# Fitting a minibinder to SdhE

Let's begin with a tyrosine. It sits on a helix of our target, the FAD assembly factor SdhE from Candidatus Pelagibacteraceae, and offers a partner both a flat ring and a hydroxyl group. Our binder had 75 residues. All the structures and outcomes here came from computer prediction, and none was measured.

Target sequence: MDSNRQNLINKIKYRAQYRGTKEMDLFVYKFVNEIVENLNLEELEDLNKLINLGDEELIKISESKDNQNLSKVIIKLREFKEKY

Starting binder: SLVERLRRLFATYPGPDDARRLFDAAESLLQQAVGSDDPATRELARRGLNFFEVMAPDGDIEDILRIFRNFVERQ

Folding the sequences together gives this model.
């Protein structure tokens, strides 16, 4: 459990940190580091899927006011974007 | 430098048909660089090998290499 969870966290951090622009690298990496320690395994899988999206789609979601299909991680992304 | 050598490997193996060759060559280069006289080179090699250890078990090799290119370019 702990090893599997930590491996998933490590993958999430690598995917967040090395996206291709310094602005997106910093934004996504700070977001991930703020929340990963408070997520269970299912929520970490959700986070992994979310950050696997391309940068344009991730920004669109972060700025969206659409209240359909909200997950905990999408809510946290919007909250993070507002204060960033 | 190790970064420049890795960039040359990317140029040598640019296509998806070369992905396994690029992966193996990059890992081999990093393994050699762990023994470098230069502490910065050793640390980068260690970090690169850790990247592959974390990403490779479950990953798509092309996706792993795409992210790895970004890792190298940030160095």
């Amino acid at each position: 459990m702990d090893s599997n969870r930590q491996n998933l966290i490590n993958k999430i951090k690598y995917r967040a940190q090395y996206r291709g622009t310094k602005e997106m690298d910093l934004f996504v990496y700070k977001f991930v580091n703020e929340i990963v320690e408070n997520l269970n395994l299912e929520e970490l899988e959700d986070l992994n899927k979310l950050i696997n999206l391309g940068d344009e789609e991730l920004i669109k979601i972060s700025e969206s006011k659409d209240n359909q299909n909200l997950s905990k991680v999408i809510i946290k992304l919007r909250e993070f974007k507002e204060k960033y | 430098s190790l970064v420049e050598r890795l960039r040359r490997l990317f140029a040598t193996y640019p296509g998806p048909d070369d992905a396994r060759r690029l992966f193996d060559a990059a890992e081999s280069l990093l393994q050699q660089a762990v023994g470098s006289d230069d502490p910065a080179t050793r640390e980068l090699a260690r970090r690169g090998l850790n990247f592959f250890e974390v990403m490779a078990p479950d990953g798509d090799i092309e996706d792993i290499l795409r992210i790895f290119r970004n890792f190298v370019e940030r160095q």

That tyrosine is the target's Y14. N10, K11 and R15 share its helix, and a loop running from Y18 to T21 leads on to K22 and D25. The binder faced this site with helices 3 and 4. Each trial made one swap in the baseline, meaning the best design so far.

## 1. R to D at position 47

We start on binder helix 3, where R47 only grazed the target's Y14 and Y18. With aspartate there, the prediction was essentially unchanged, and R47 stayed. D47 still just brushed Y14, suggesting that neither charged side chain contributed much.

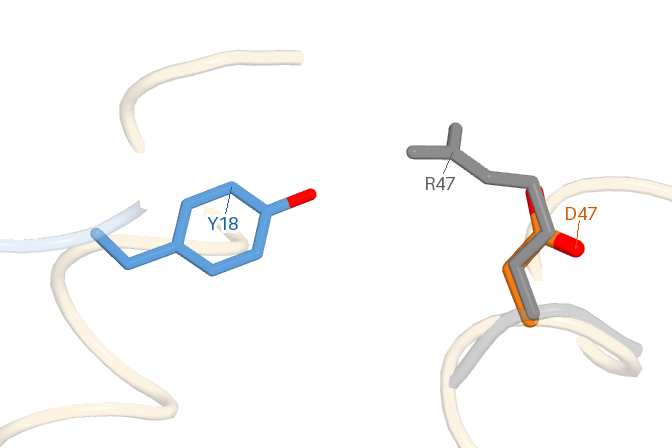
R to D at position 47 near target Y18, with the old side chain gray, the new one orange and target residues blue. In every panel, a dashed line is a polar contact in that particular model; some don't hold up in repeat predictions, and the text doesn't count them.

## 2. F to D at position 51

The binder's F51 lay against target Y14 and also made a backbone hydrogen bond to it. Aspartate brought a large predicted loss, with no reliable docking arrangement. A small, charged group probably could not replace the ring's nonpolar surface.

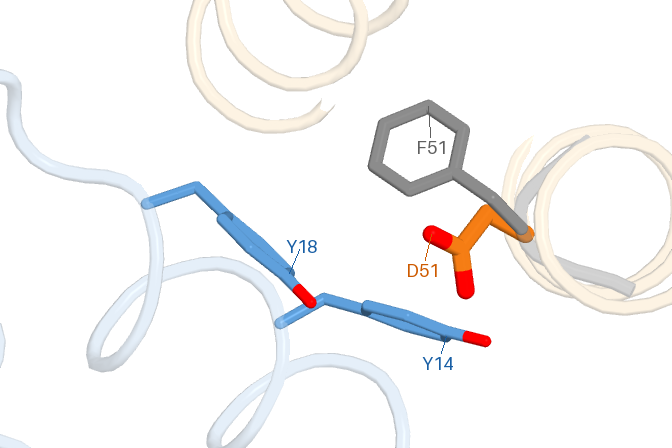
F to D at position 51, overlaid on the earlier pose, with target Y14 and Y18.

## 3. N to Y at position 50

Next door, binder N50 hydrogen-bonded to target Y14. A tyrosine was expected to hurt, and the binder's placement became uncertain. The ring may have been too bulky for a spot suited to a short polar group.

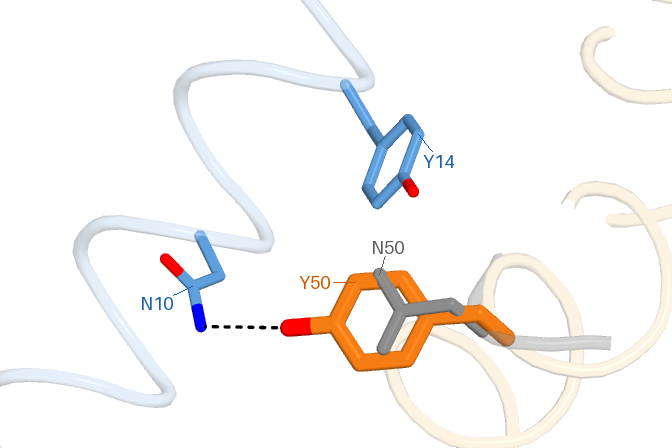
N to Y at position 50, with target N10 and Y14.

## 4. N to D at position 50

What about aspartate for that same Y14-bonding asparagine? This swap was predicted to improve binding, and it entered the baseline. D50 kept the hydrogen bond. A carboxylate is about the size of an amide, but likely made a better acceptor for the tyrosine hydroxyl.

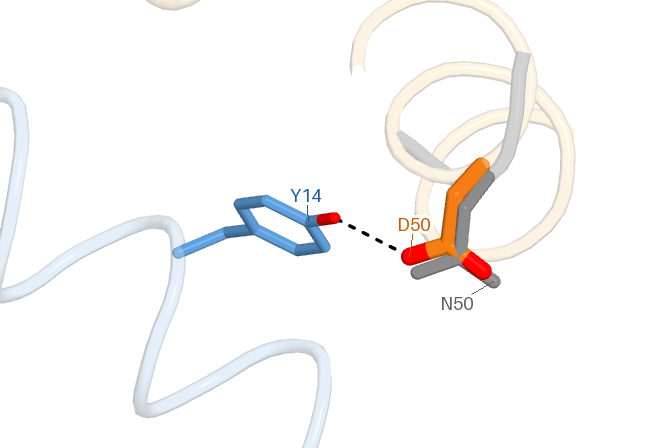
N to D at position 50, with target Y14.

## 5. F to M at position 71

Over on binder helix 4, F71 rested against target Y18. Methionine gave a predicted gain and was carried forward. M71 reached both Y14 and Y18, presumably because a flexible, nonpolar chain could settle where a rigid ring could not.

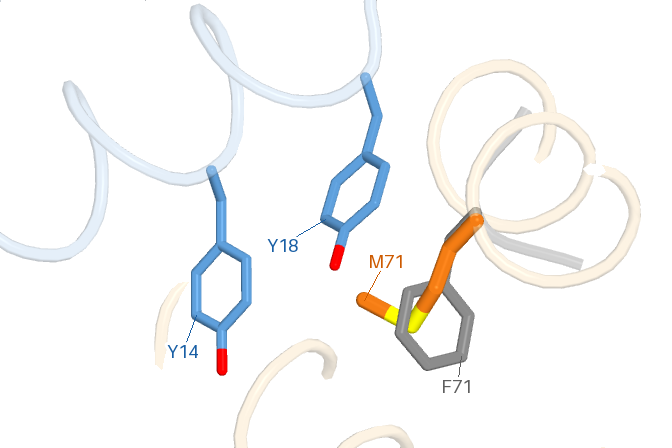
F to M at position 71, with target Y14 and Y18.

## 6. R to L at position 47

Back to binder R47, still only skimming the target's Y14 and Y18. Leucine was expected to help, so it joined D50 and M71 in the baseline. L47 packed against Y14. Compare the aspartate: this position seemed to reward nonpolar surface, while the sign of a charge mattered little.

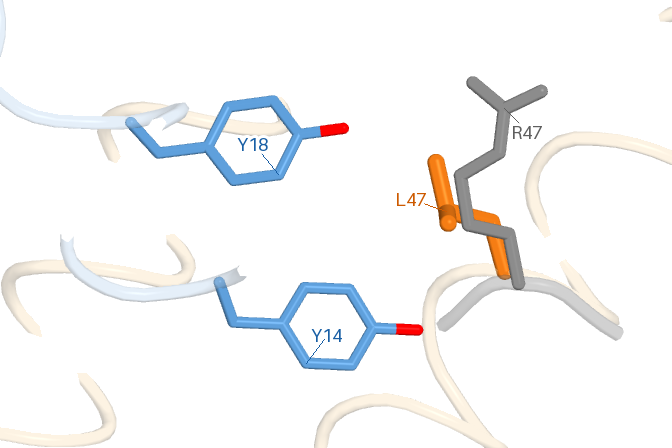
R to L at position 47, with target Y14 and Y18.

## 7. F to I at position 23

F23, on binder helix 2, had no lasting contact with the target. Isoleucine made no appreciable difference to the prediction and was not kept. I23 also stayed out of the interface, which probably explains the result, although binder R74 picked up a contact with target Y18.

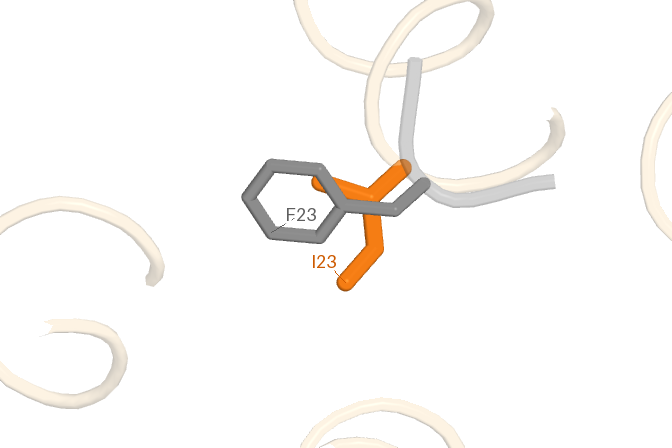
F to I at position 23, with no target residue close enough to draw.

## 8. R to Q at position 74

In the baseline, R74 on binder helix 4 lay against target K22 and formed a salt bridge with D25. Glutamine was predicted to impair binding severely. Q74 hydrogen-bonded to D25 and touched Y18, but the binder shifted. Its M55 gained contact with Y14, while D50 lost its bond to Y14 and I67 left R15. A neutral hydrogen bond was apparently a poor substitute for the charge pair.

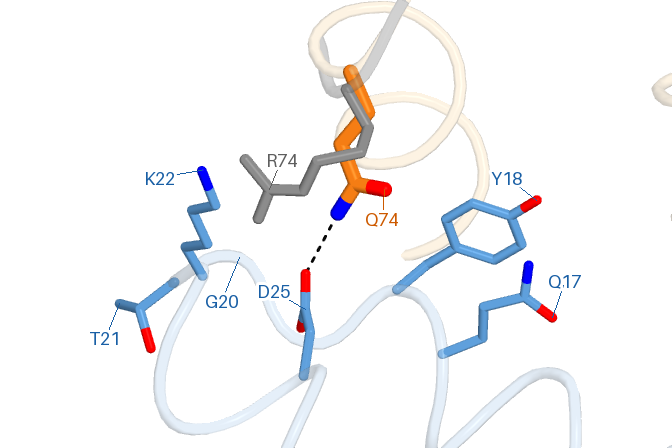
R to Q at position 74, with target Q17, Y18, G20, T21, K22 and D25.

## 9. V to L at position 54

V54, on binder helix 3, nestled against the target's N10, K11 and Y14. Leucine produced a large predicted loss. Yet L54 kept those neighbors and added N7, and binder I67 and R74 both gained contact with Y18. Notice what went, though: the D50 bond to Y14, and N70's packing against target G20. The longer side chain probably nudged the binder out of register.

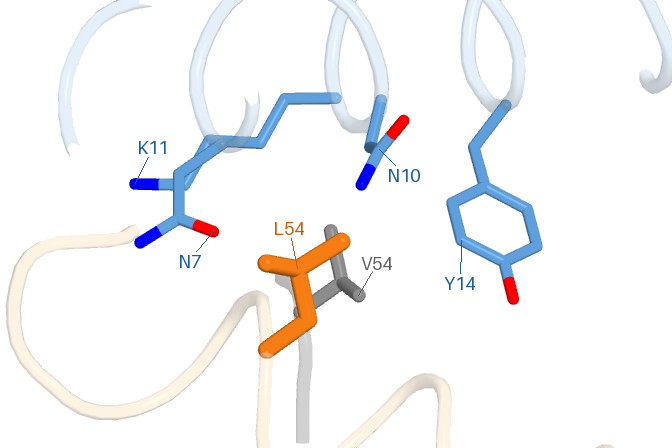
V to L at position 54, with target N7, N10, K11 and Y14.

## 10. N to F at position 70

Now to the target's loop. N70, on binder helix 4, hydrogen-bonded to the backbone of Y18 and R19 and lay against Y18 and G20. Phenylalanine was expected to hurt badly, and no dependable complex emerged. Its ring cannot make those hydrogen bonds, a likely cause.

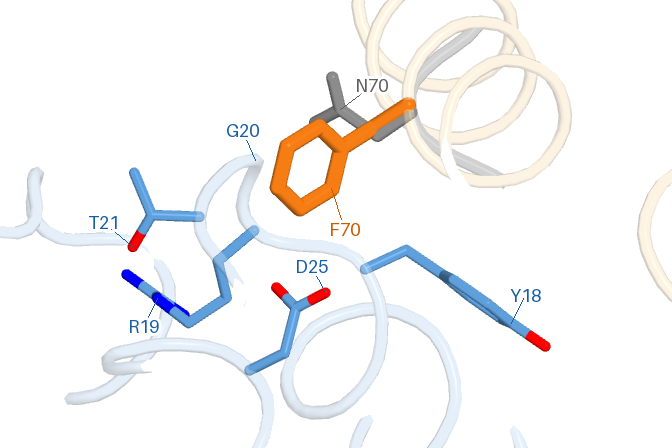
N to F at position 70, overlaid on the earlier pose, with target Y18, R19, G20, T21 and D25.

## 11. R to E at position 74

Here glutamate replaced the binder arginine that met target K22 and D25. The predicted loss was large, and the docking was unresolved. E74 would presumably repel D25, whatever attraction K22 offered. Together with glutamine, this pointed to a need for positive charge.

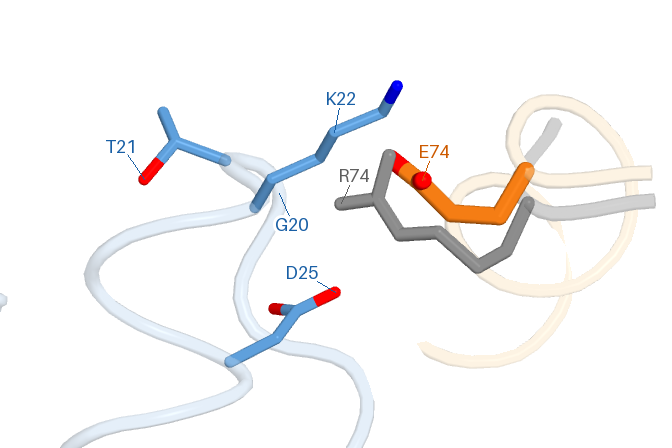
R to E at position 74, overlaid on the earlier pose, with target G20, T21, K22 and D25.

## 12. N to L at position 70

Leucine is close in size to binder N70, which held the backbone of target Y18 and R19. It was predicted to impair binding sharply. L70 touched Y18, but the backbone bonds vanished, as did the D50 bond to Y14. New contacts from binder M55 to Y14, I67 to Y18 and R74 to the Q17 backbone did not compensate, nor did moving R66 away from the like-charged target R15. As with phenylalanine, the missing amide seemed decisive.

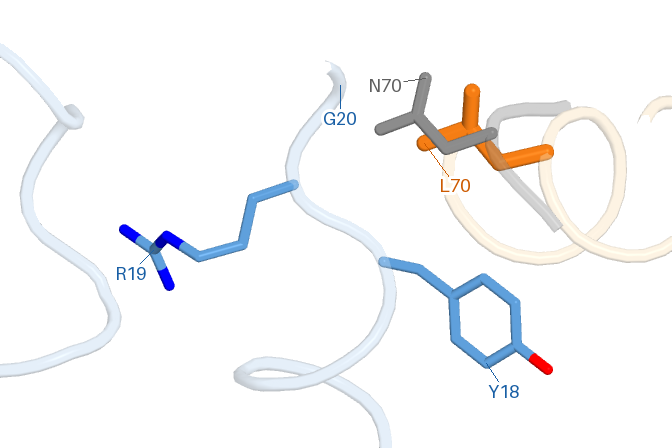
N to L at position 70, with target Y18, R19 and G20.

## 13. M to L at position 55

M55, on binder helix 3, leaned on target K11. Leucine was expected to hurt a great deal, and left the binder without a convincing placement. Perhaps branching spoiled the fit, but the contacts alone did not explain so large an effect.

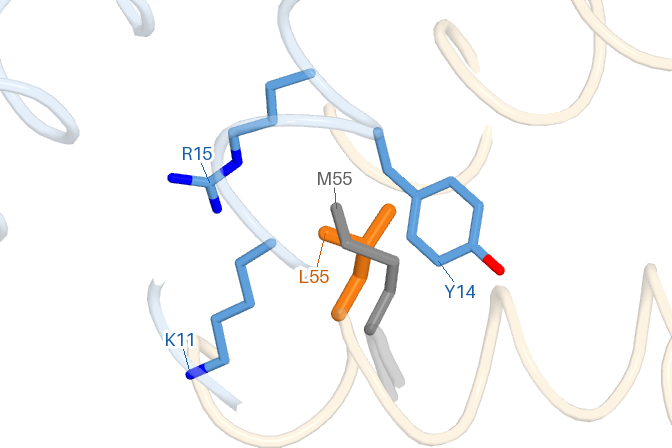
M to L at position 55, with target K11, Y14 and R15.

## 14. M to Y at position 71

Binder M71 touched both target Y14 and Y18. Tyrosine meant a heavy predicted loss, with no trustworthy pose. The original phenylalanine had also trailed methionine, so a rigid ring probably fitted less well, and the added hydroxyl may have crowded the site.

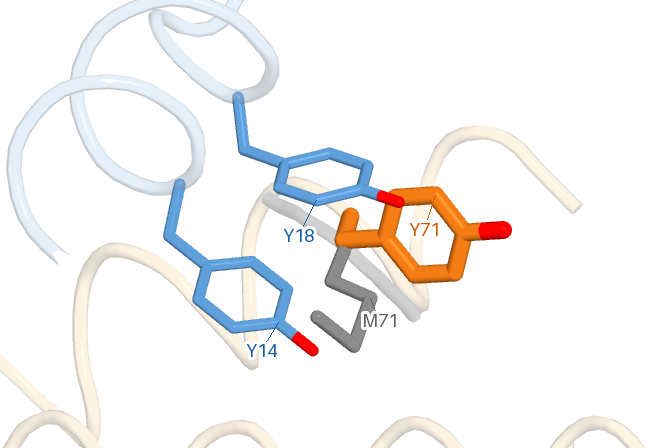
M to Y at position 71, overlaid on the earlier pose, with target Y14 and Y18.

## 15. I to F at position 67

I67, on binder helix 4, packed against target R15. Phenylalanine was predicted to impair binding greatly, and the arrangement of the complex became doubtful. There may simply have been too little room for a ring.

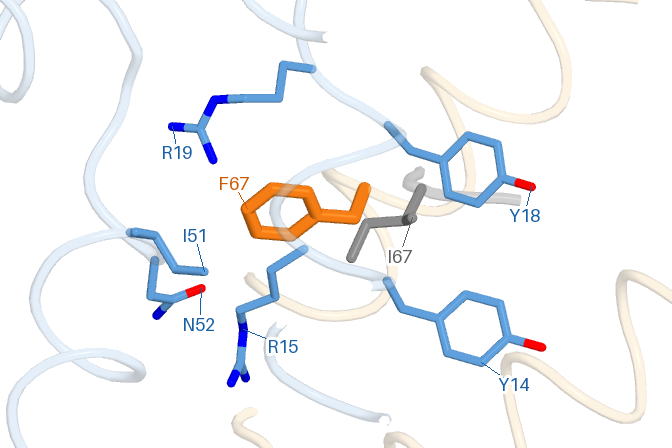
I to F at position 67, with target Y14, R15, Y18, R19, I51 and N52.

## 16. V to D at position 54

Return to binder V54, tucked against target N10, K11 and Y14. Aspartate caused a large predicted loss and yielded no credible docking, even with a lysine nearby. Taken with leucine, this suggested a spot that needed something both small and nonpolar.

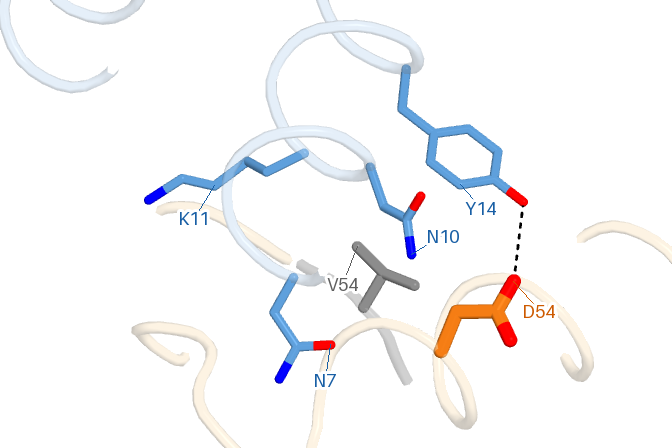
V to D at position 54, with target N7, N10, K11 and Y14.

## 17. I to L at position 67

This time leucine replaced the binder isoleucine beside target R15. Predicted binding was about the same, so I67 remained. L67 preserved the R15 contact, although binder N70 slipped off target G20. Unlike the ring, an aliphatic side chain of equal size evidently fitted.

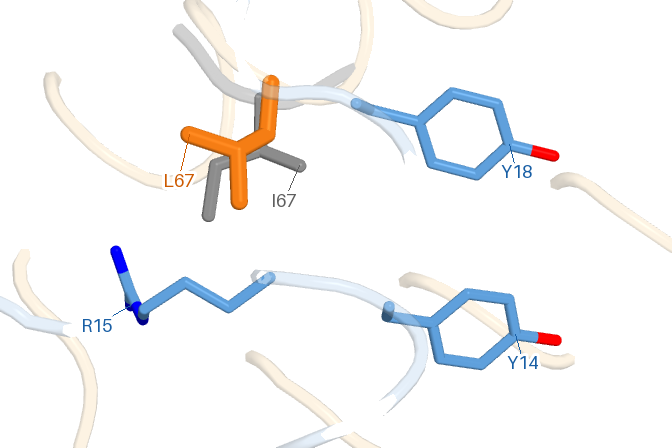
I to L at position 67, with target Y14, R15 and Y18.

## 18. M to N at position 71

Asparagine took the place of binder M71, which spanned target Y14 and Y18. It was expected to hurt severely, and the binder found no well-defined position. A short polar side chain probably lacked the reach and nonpolar surface to cover those rings.

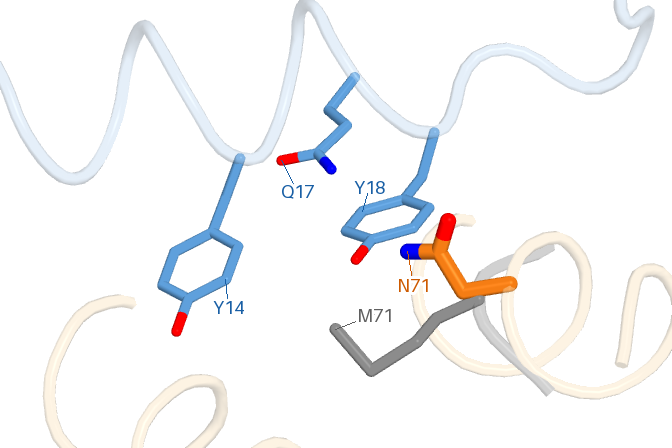
M to N at position 71, overlaid on the earlier pose, with target Y14, Q17 and Y18.

## What this target wants

The best design was the baseline from trial 6, carrying L47, D50 and M71. It was predicted to bind far better than the start, with a confidently modelled interface.

Final binder: SLVERLRRLFATYPGPDDARRLFDAAESLLQQAVGSDDPATRELARLGLDFFEVMAPDGDIEDILRIFRNMVERQ

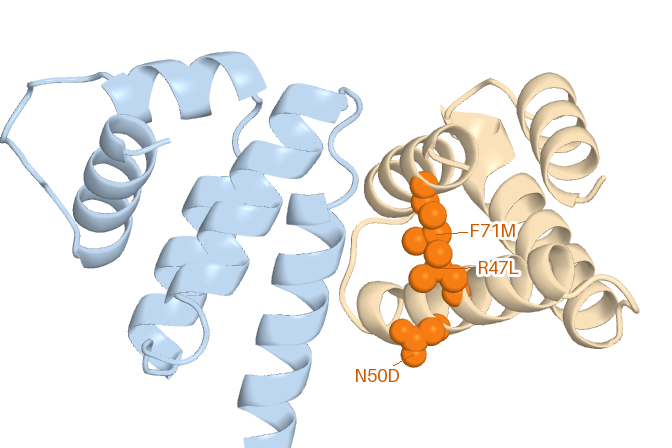
The final complex, with the target pale blue, the binder pale orange and side chains that differ from the start as orange spheres.

So what should you take away? The predictions favored surrounding target Y14 with nonpolar binder side chains: leucine at 47, phenylalanine at 51, a small valine at 54, and a flexible methionine at 71 that also reached Y18. They favored methionine at 55 against target K11, and isoleucine or leucine at 67 against R15.

Among the binder's polar residues, they favored D50 for the Y14 hydroxyl, N70 for the backbone of Y18 and R19, and a positive R74 for D25. Binder D58 and D63 also formed salt bridges with K11 and R15, respectively, but were never varied.

The predictions argued against rings at 50, 67, 70 and 71, acids at 51, 54 and 74, leucine at 54, 55 and 70, and neutral amides at 71 and 74. Above all, they favored keeping the hydrogen bonds and charge pairs aligned, since extra packing did not make up for losing them.